Side-chain changes in a minibinder against tRNA(adenine(34)) deaminase

The target was tRNA(adenine(34)) deaminase, with the sequence: MDSFMAAAIAEARQGLSEGGIPIGSVLVKDGKIIGRGHNKRVQDNDPVTHAEIDCLRNAGRIGKYDDTVLYSTLMPCYLCAGAVVQFGIKKVIAGESTTFAGAREFMESHGVETIDLNLDECKQLMRDFIAQKPRLWNEDIGK

The starting minibinder had the sequence: NVIFVNLFGGGITLLYDKKSKEAFLISDNGAFELNDPSDEEFKDMARAFMEFFKKYFGIDIPEKFVDEMKEKVKPLVPIILKIFEKQ

Predicted complex (target, then binder):
């Protein structure tokens, strides 16, 4: 398992322990984590604070993103993919995209390299959560 | 299945993947695989602990002590791995 994906999984697990949706993200620059976060829909009563948005907020105003790599435990949705493209993040590594295909093609069409690790741990984490709280998951994806 | 342990309010996190037997130490700005680290990886872990002590305890350990910190960190790794293997 990639060490930075392990850090993103740790964020997802932290979110789960708080009662939230177990999706985590880290932003990496020069081999260091410069931002980390997890889905805060439940914790902050905030429908737009997905893991990637929380991560980018916590990274702060870094100015340039073209030398960063965004790790997410799940393929980013269109909301978060918009931030990826807007800020010029060139590489996204997803833990899995089986549970949610996300906006992979959109990001790739804008020159973003996407890698899907297809990790069983990431898939199992989402499957278990959806089995327990399907309405919360549907709310987060606009259904 | 993973074992997830937050230490010191989340300043240091340990994560163990029971299926792959891989263990990770995660700090605010670093993530390190604990299964057979290189010397440079041990130095980077030492720096992560030095940053942790500064941020959470106000203890500033200068870079010139990185090798001493590295030698203190090295014996913790097999202890952590042994604890996880018993789970």
């Amino acid at each position: 398992m990639d060490s930075f994906m392990a850090a993103a999984i740790a964020e997802a697990r932290q979110g789960l322990s708080e009662g939230g949706i177990p999706i985590g993200s880290v932003l990496v620059k020069d081999g260091k984590i410069i931002g980390r976060g997890h889905n805060k829909r439940v914790q902050d009563n905030d429908p737009v604070t997905h893991a990637e948005i929380d991560c980018l907020r916590n990274a702060g105003r870094i100015g340039k993103y073209d030398d960063t790599v965004l790790y997410s435990t799940l393929m980013p949705c269109y909301l978060c993919a918009g931030a990826v493209v807007q800020f010029g993040i060139k590489k996204v590594i997803a833990g899995e995209s089986t549970t949610f295909a996300g906006a992979r093609e959109f990001m790739e069409s804008h020159g973003v390299e996407t890698i899907d690790l297809n990790l069983d741990e990431c898939k199992q984490l989402m499957r278990d959560f959806i089995a327990q709280k399907p309405r919360l998951w549907n709310e987060d994806i606009g259904k | 299945n993973v074992i997830f342990v937050n230490l010191f309010g989340g300043g240091i996190t340990l994560l163990y993947d029971k299926k792959s037997k891989e263990a990770f130490l995660i700090s605010d700005n670093g993530a390190f695989e604990l299964n057979d680290p290189s010397d440079e990886e041990f130095k980077d872990m030492a720096r992560a602990f030095m940053e942790f002590f500064k941020k959470y305890f106000g203890i500033d350990i200068p870079e010139k002590f990185v090798d001493e910190m590295k030698e203190k960190v090295k014996p913790l790794v097999p202890i952590i791995l042994k604890i996880f293997e018993k789970q």

All structures and effects on binding described here came from computation rather than experiment.

1. Changing binder asparagine 29 to leucine made predicted binding far weaker than in the starting design, which remained the incumbent, or best design so far. Asn29 lay in a loop and formed a backbone-to-backbone hydrogen bond with target Ile33, whereas the variant could not be placed reliably on the target. Leucine has the same backbone groups, so the asparagine side chain may have mattered by favoring the loop shape that presented them.

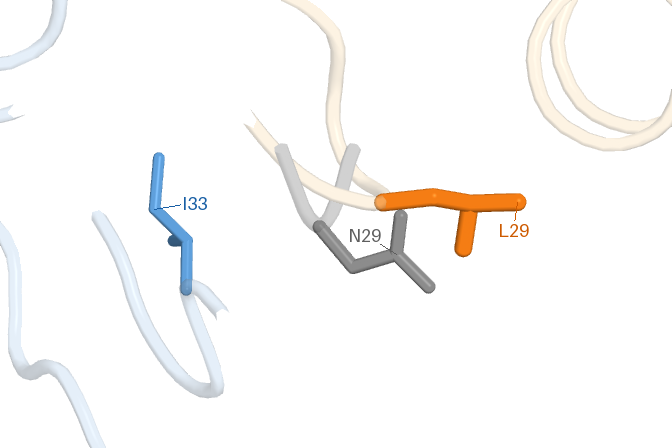
Binder asparagine 29 to leucine beside target Ile33, with the old side chain in gray, the new one in orange and the target in blue. The close-ups each come from a single predicted structure, whose polar contacts are dashed; the text follows the consensus of the predictions, so the two can differ.

2. With binder phenylalanine 24 changed to tyrosine, the modelled interface deteriorated sharply. Phe24, on the third strand, had rested against target Met1, Ser3 and Ala6, and no dependable complex emerged with Tyr24. Tyrosine adds only a hydroxyl to the ring, and the contacts did not explain why that cost so much in this sequence.

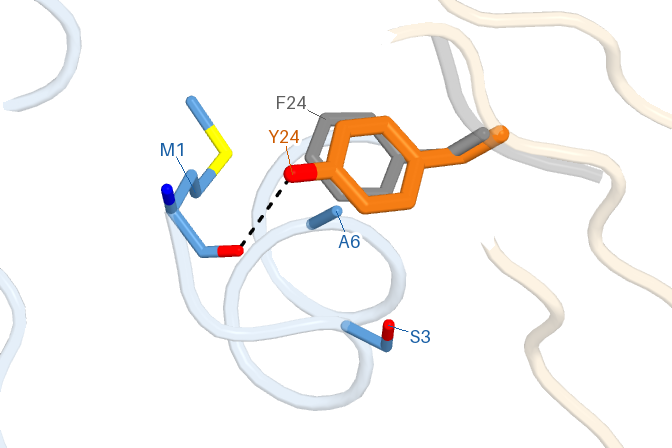
Binder phenylalanine 24 to tyrosine, with target Met1, Ser3 and Ala6.

3. Predicted affinity decreased greatly on changing binder glutamate 22 to alanine. This third-strand glutamate had lain against target Met1 and hydrogen-bonded to its backbone. A methyl side chain can neither reach as far nor form that bond, which may explain why the variant's position on the target was uncertain.

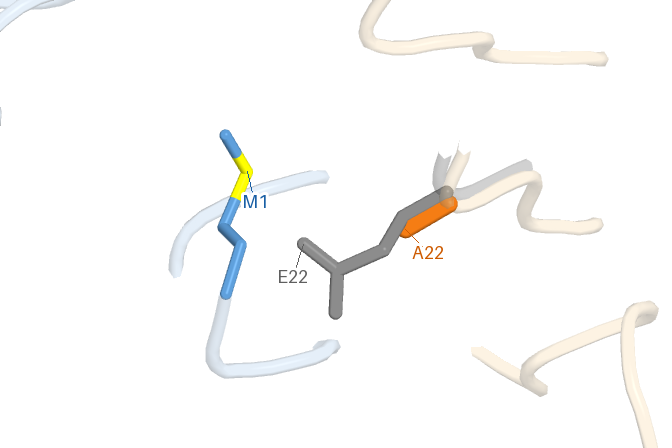
Binder glutamate 22 to alanine near target Met1, with the variant overlaid on the incumbent's pose.

4. Two changes on the binder's third strand, phenylalanine 24 to proline and isoleucine 26 to tyrosine, together made the modelled interaction much weaker. Phe24 had covered target Met1, Ser3 and Ala6, and Ile26 had met target Ala7, but the variant had no reliable bound arrangement. Proline may have disrupted the strand, or tyrosine may have crowded the target helix; their effects could not be separated.

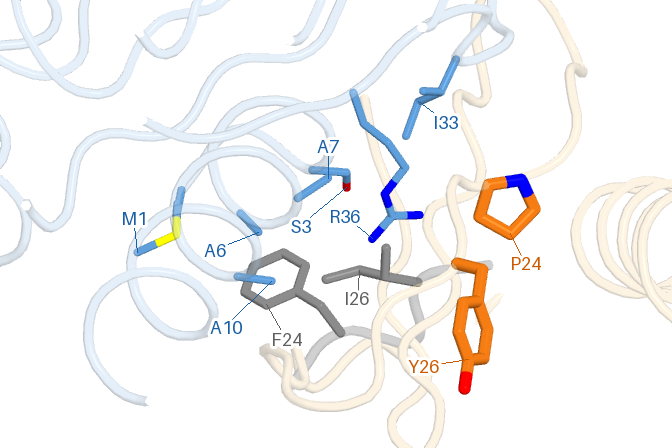
Binder phenylalanine 24 to proline and isoleucine 26 to tyrosine, overlaid on the incumbent's pose, with target Met1, Ser3, Ala6, Ala7, Ala10, Ile33 and Arg36.

5. The change of binder alanine 31 to leucine caused a large decrease in predicted affinity. Ala31, on the fourth strand, had fitted against target Ser3 and Phe4, while the leucine variant could not be positioned with confidence. Alanine lets a strand approach its partner closely, and there was probably too little room for a larger side chain.

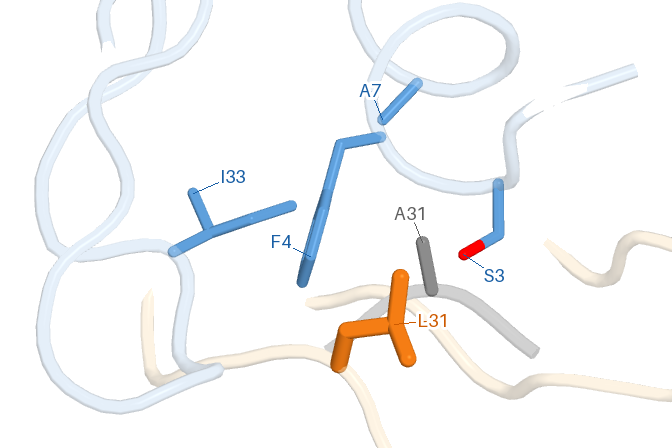
Binder alanine 31 to leucine, with target Ser3, Phe4, Ala7 and Ile33.

6. Predicted binding was far weaker after binder aspartate 28 was changed to serine. This loop residue had only grazed target Ile33 and Arg36, yet without it the complex became uncertain. Such light contact did not account for the result, although the negative charge may have attracted the arginine or helped to organize the loop.

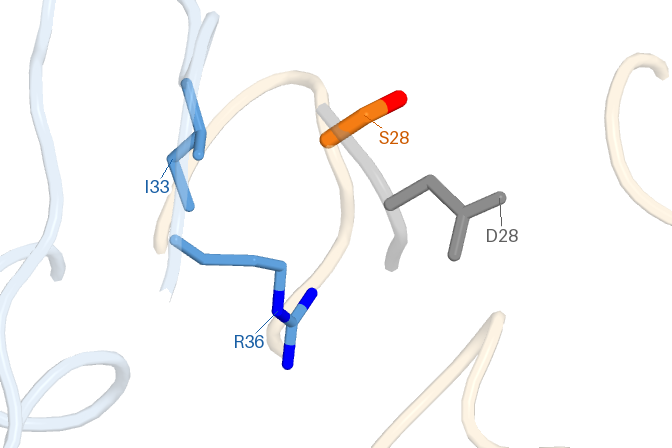
Binder aspartate 28 to serine, superimposed on the incumbent's pose beside target Ile33 and Arg36.

7. Changing binder valine 2 to isoleucine made the modelled interaction stronger, and this variant became the incumbent. On the first strand, Ile2 lay against target Glu121 just as Val2 had, while binder Gly10 gained a backbone hydrogen bond to target Arg36. Isoleucine keeps the branched shape that suits a strand and adds one carbon, which may have improved the fit or subtly shifted how the binder sat.

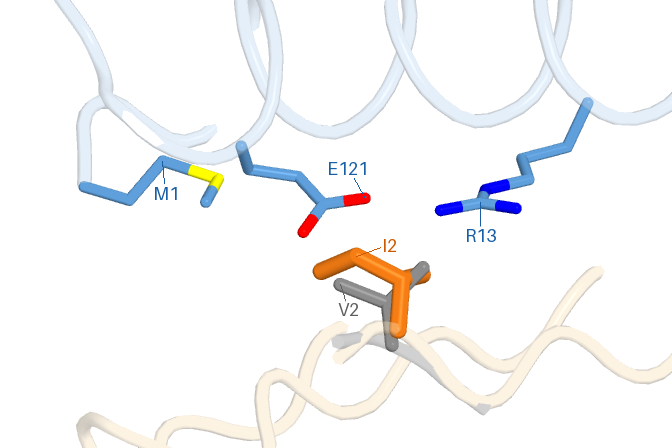
Binder valine 2 to isoleucine, with target Met1, Arg13 and Glu121.

8. When binder glycine 10 was changed to glutamate and leucine 15 to tyrosine, the modelled interface deteriorated greatly. Gly10 had supplied a loop backbone hydrogen bond to target Arg36, and Leu15, on the second strand, had contacted target Ala6, Ile9 and Ala10. No trustworthy placement was obtained. Either the loss of glycine's flexibility or a bulky ring against the helix could have been responsible.

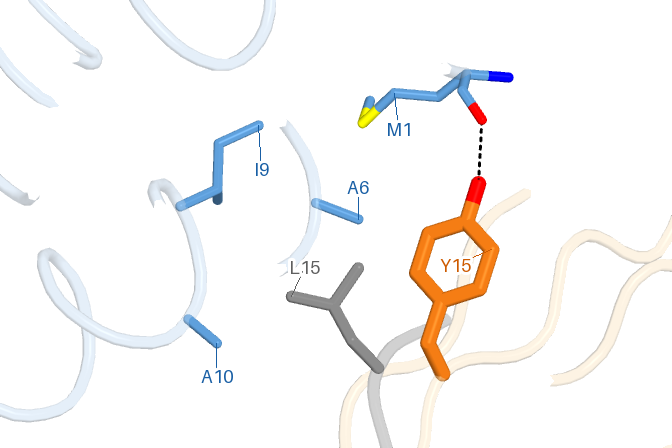
Binder leucine 15 to tyrosine, with target Met1, Ala6, Ile9 and Ala10.

9. Predicted affinity increased on changing binder glutamate 33 to lysine, and the change was carried forward with Ile2. Both residues at this fourth-strand position only brushed target Ser3, and binder Glu22 lost its packing against target Met1. The contacts therefore offered no explanation for the gain, though reversing the charge might have had a favorable effect at longer range.

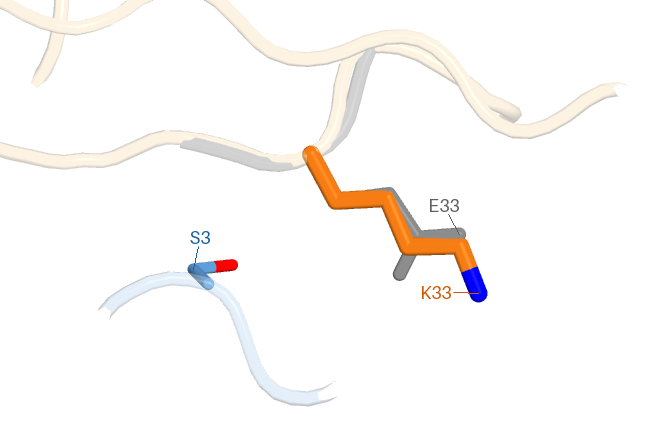
Binder glutamate 33 to lysine, beside target Ser3.

10. A variant changing binder phenylalanine 24 to methionine and isoleucine 26 to tryptophan showed much weaker predicted binding. The original pair had covered target Met1, Ser3, Ala6 and Ala7, and the new pair gave no convincing complex. Methionine lacks a flat aromatic face, and tryptophan is much larger than isoleucine, so either might have spoiled the fit against these mostly small residues.

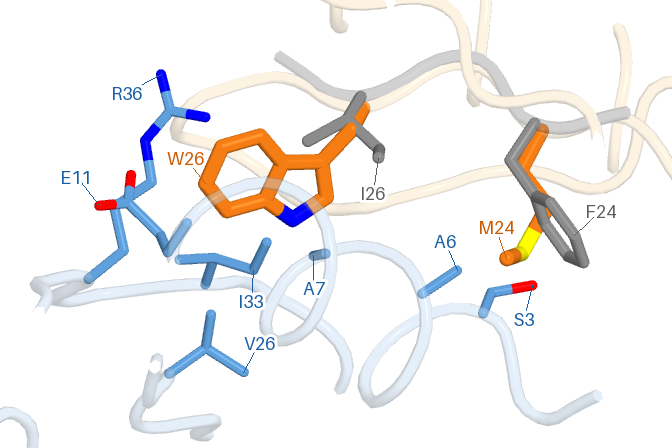
Binder phenylalanine 24 to methionine and isoleucine 26 to tryptophan, overlaid on the incumbent's pose, with target Ser3, Ala6, Ala7, Glu11, Val26, Ile33 and Arg36.

11. With binder phenylalanine 4 changed to isoleucine and serine 27 to threonine, the modelled interface improved, and both changes entered the incumbent. On the first strand, Ile4 kept the contacts with target Ala10 and Arg13 but lost that with Gln14. On the third, Thr27 only skirted target Ile33 and Arg36, whereas Ser27 had made a backbone hydrogen bond to Arg36. Both new residues branch at the beta carbon and favor strands, which may have outweighed the lost contacts, but neither could be credited alone.

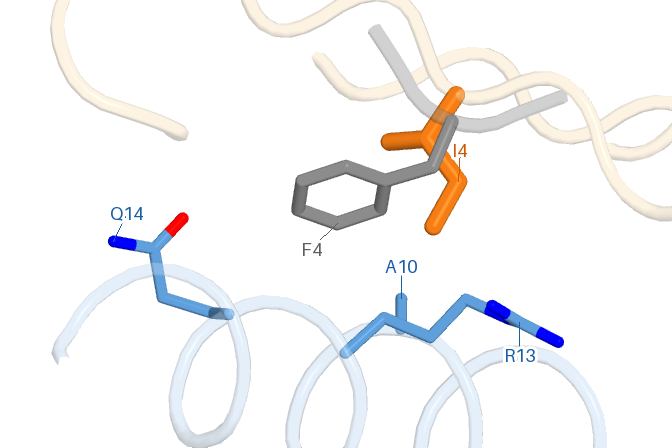
Binder phenylalanine 4 to isoleucine, with target Ala10, Arg13 and Gln14.

12. The modelled interaction became far weaker when binder isoleucine 2 was changed to glutamine. In the incumbent, Ile2 lay against both Arg13 and Glu121 of the target, whereas the variant's placement was unreliable. Although those target residues end in charged groups, their carbon stems offer a nonpolar surface, which isoleucine probably matched better than an amide could.

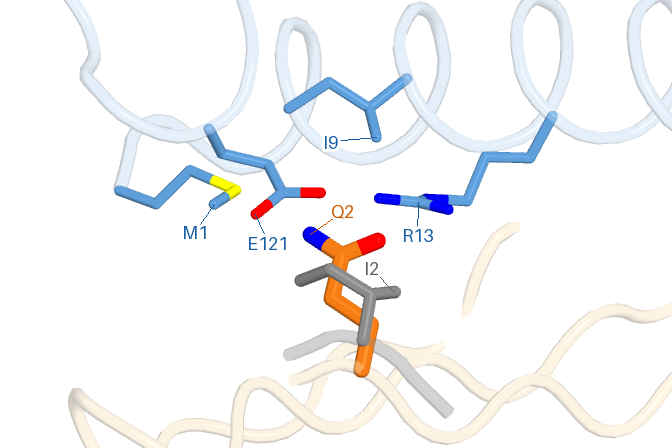
Binder isoleucine 2 to glutamine, superimposed on the incumbent's pose, with target Met1, Ile9, Arg13 and Glu121.

13. Changing binder leucine 15 to phenylalanine together with phenylalanine 32 to glycine decreased predicted affinity steeply. Leu15 had contacted target Ala6 and Ala10; Phe15 kept Ala6 but exchanged Ala10 for Met1 and Ile9. Binder position 32, on the fourth strand, hardly met target Ser3 in either form. Elsewhere, binder Ile26 gained contact with target Ala6. Target Arg36 lost its hydrogen bond to binder Gly10 and a salt bridge that binder Asp28 made in the incumbent, taking backbone hydrogen bonds with Thr27 and Asp28 instead. The larger ring may have shifted the sheet, or glycine may have loosened it.

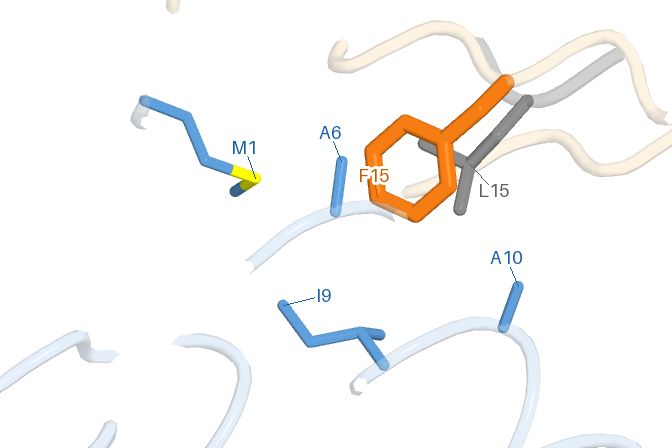
Binder leucine 15 to phenylalanine, with target Met1, Ala6, Ile9 and Ala10.

14. The modelled interface deteriorated severely with the change of binder alanine 31 to histidine. Ala31 had sat against target Ser3 and Phe4, with a backbone hydrogen bond to Ser3, and the variant had no well-defined position on the target. Since histidine and leucine differ chemically but fared alike here, bulk was the likely shared problem.

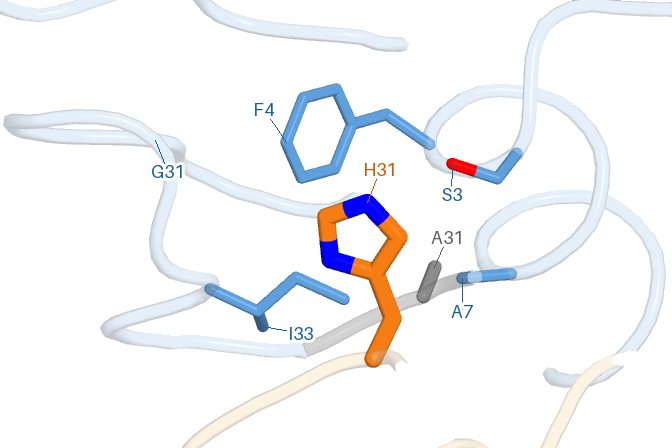
Binder alanine 31 to histidine, with target Ser3, Phe4, Ala7, Gly31 and Ile33.

15. Changing binder isoleucine 2 to asparagine left predicted binding much weaker. Asn2 still touched target Glu121 and replaced the packing against target Arg13 with a hydrogen bond, while binder Ala31 lost its backbone bond to target Ser3. Together with the glutamine variant, this suggested that nonpolar packing was worth more at position 2 than an added polar bond.

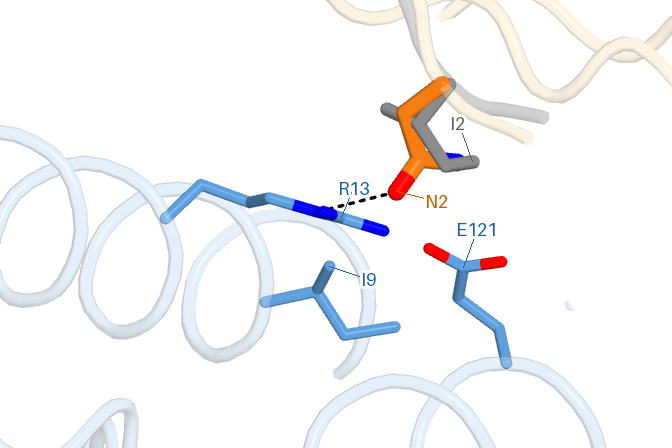
Binder isoleucine 2 to asparagine, with target Ile9, Arg13 and Glu121.

16. Predicted affinity decreased when binder aspartate 28 was changed to asparagine. The salt bridge with target Arg36 gave way to a backbone hydrogen bond, and Arg36 also traded its bond with binder Gly10 for one with Thr27. Binder Asp17 gained contact with target Met1. Because asparagine has nearly the shape of aspartate, the result pointed to the value of the negative charge, which serine had also lacked.

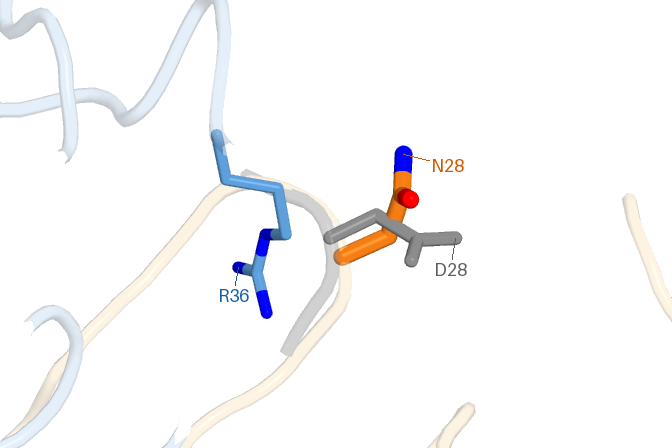
Binder aspartate 28 to asparagine, beside target Arg36.

17. The variant changing binder asparagine 29 to lysine had a far weaker modelled interaction. Asn29 had again paired its backbone with that of target Ile33, and with lysine no credible complex was obtained. A charged replacement thus fared as poorly as a nonpolar one, consistent with asparagine supporting a particular turn in the loop.

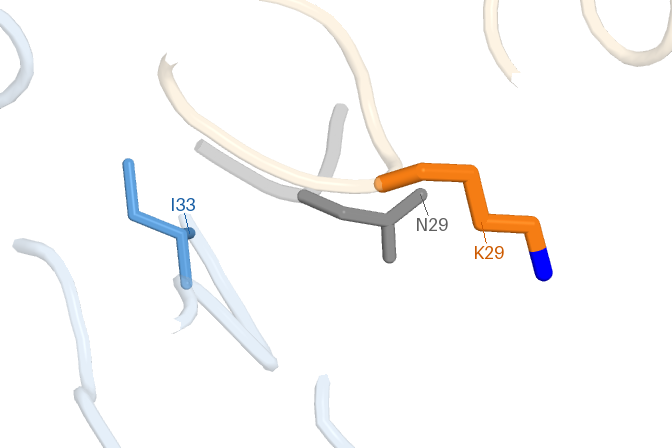
Binder asparagine 29 to lysine, beside target Ile33.

18. Changing binder phenylalanine 24 to tyrosine, this time in the current incumbent, left predicted affinity essentially unchanged, and the change was not kept. Tyr24 preserved the contacts with target Met1, Ser3 and Ala6 and added a hydrogen bond to the Met1 backbone. Binder Asp17 also met Met1, and the backbone bond to target Ser3 passed from binder Ala31 to Lys33. The contrast with variant 2 suggested that tolerance of the hydroxyl depended on the rest of the binder.

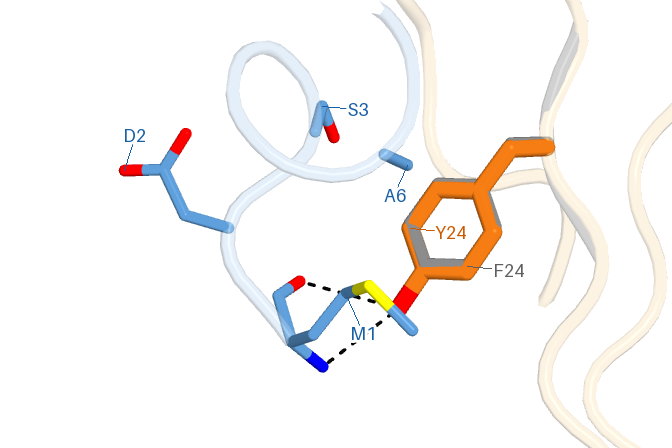
Binder phenylalanine 24 to tyrosine, with target Met1, Asp2, Ser3 and Ala6.

19. Predicted binding was weaker after binder threonine 27 was changed to glutamate. Thr27 had scarcely contacted target Ile33 and Arg36, whereas Glu27 made a backbone hydrogen bond to Arg36, but no salt bridge. Binder Asp28 exchanged its own salt bridge with Arg36 for a backbone bond, and Gly10 lost its bond to that arginine. New contacts of binder Asp17 with target Met1 and binder Ile26 with target Ala6 apparently did not offset this rearrangement.

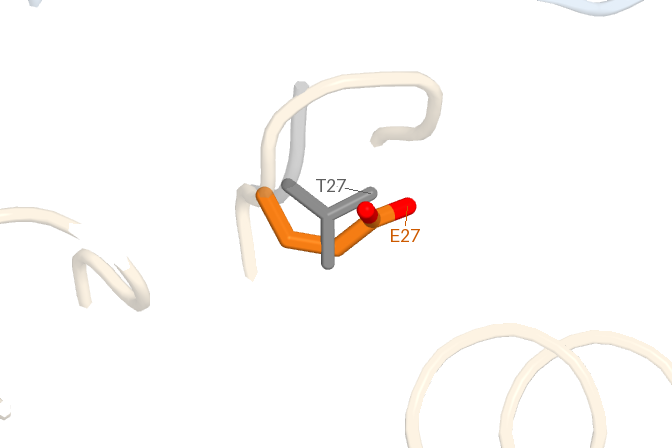
Binder threonine 27 to glutamate, with no target residue near enough to be drawn.

The best design overall was variant 11, whose predicted binding was far stronger than that of the start and whose interface was modelled with confidence. It combined valine 2 to isoleucine, phenylalanine 4 to isoleucine, serine 27 to threonine and glutamate 33 to lysine, giving the sequence: NIIIVNLFGGGITLLYDKKSKEAFLITDNGAFKLNDPSDEEFKDMARAFMEFFKKYFGIDIPEKFVDEMKEKVKPLVPIILKIFEKQ

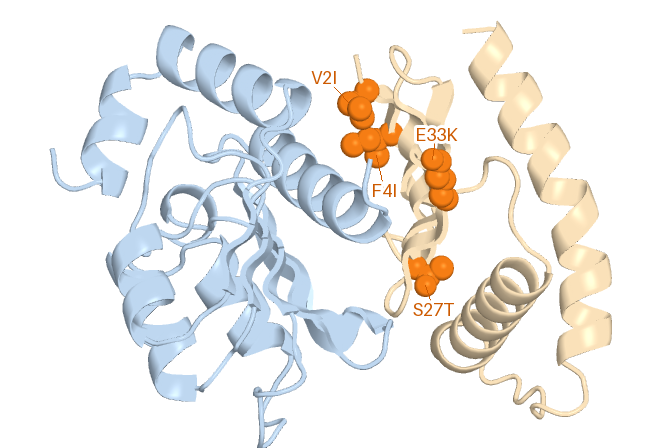
The whole final complex, with the target in pale blue, the binder in pale orange and side chains that differ from the start as orange spheres.

Taken together, the predictions favored a binder sheet that laid closely fitting nonpolar side chains along the target's N-terminal helix. Binder Ile2 met target Arg13 and Glu121, Ile4 met Ala10 and Arg13, Leu15 met Ala6 and Ala10, and Ile26 met Ala7. An aromatic ring at binder position 24 covered target Met1, Ser3 and Ala6, with phenylalanine more dependable than tyrosine, and a small alanine at position 31 suited target Ser3 and Phe4.

Around this core, the predictions favored binder Glu22 for its bond to the target Met1 backbone, Asn29 for backbone pairing with target Ile33, and Asp28 with Gly10 for holding target Arg36. Lysine was preferred to glutamate at binder position 33, despite little direct contact. They disfavored amides at position 2, alanine at 22, glutamate at 27, loss of charge at 28, leucine or lysine at 29 and bulk at 31. Aromatic rings at 15 and 26 also fared poorly, though only tested alongside other changes. An added hydrogen bond did not raise predicted affinity where it came at the expense of nonpolar packing or the salt bridge to target Arg36.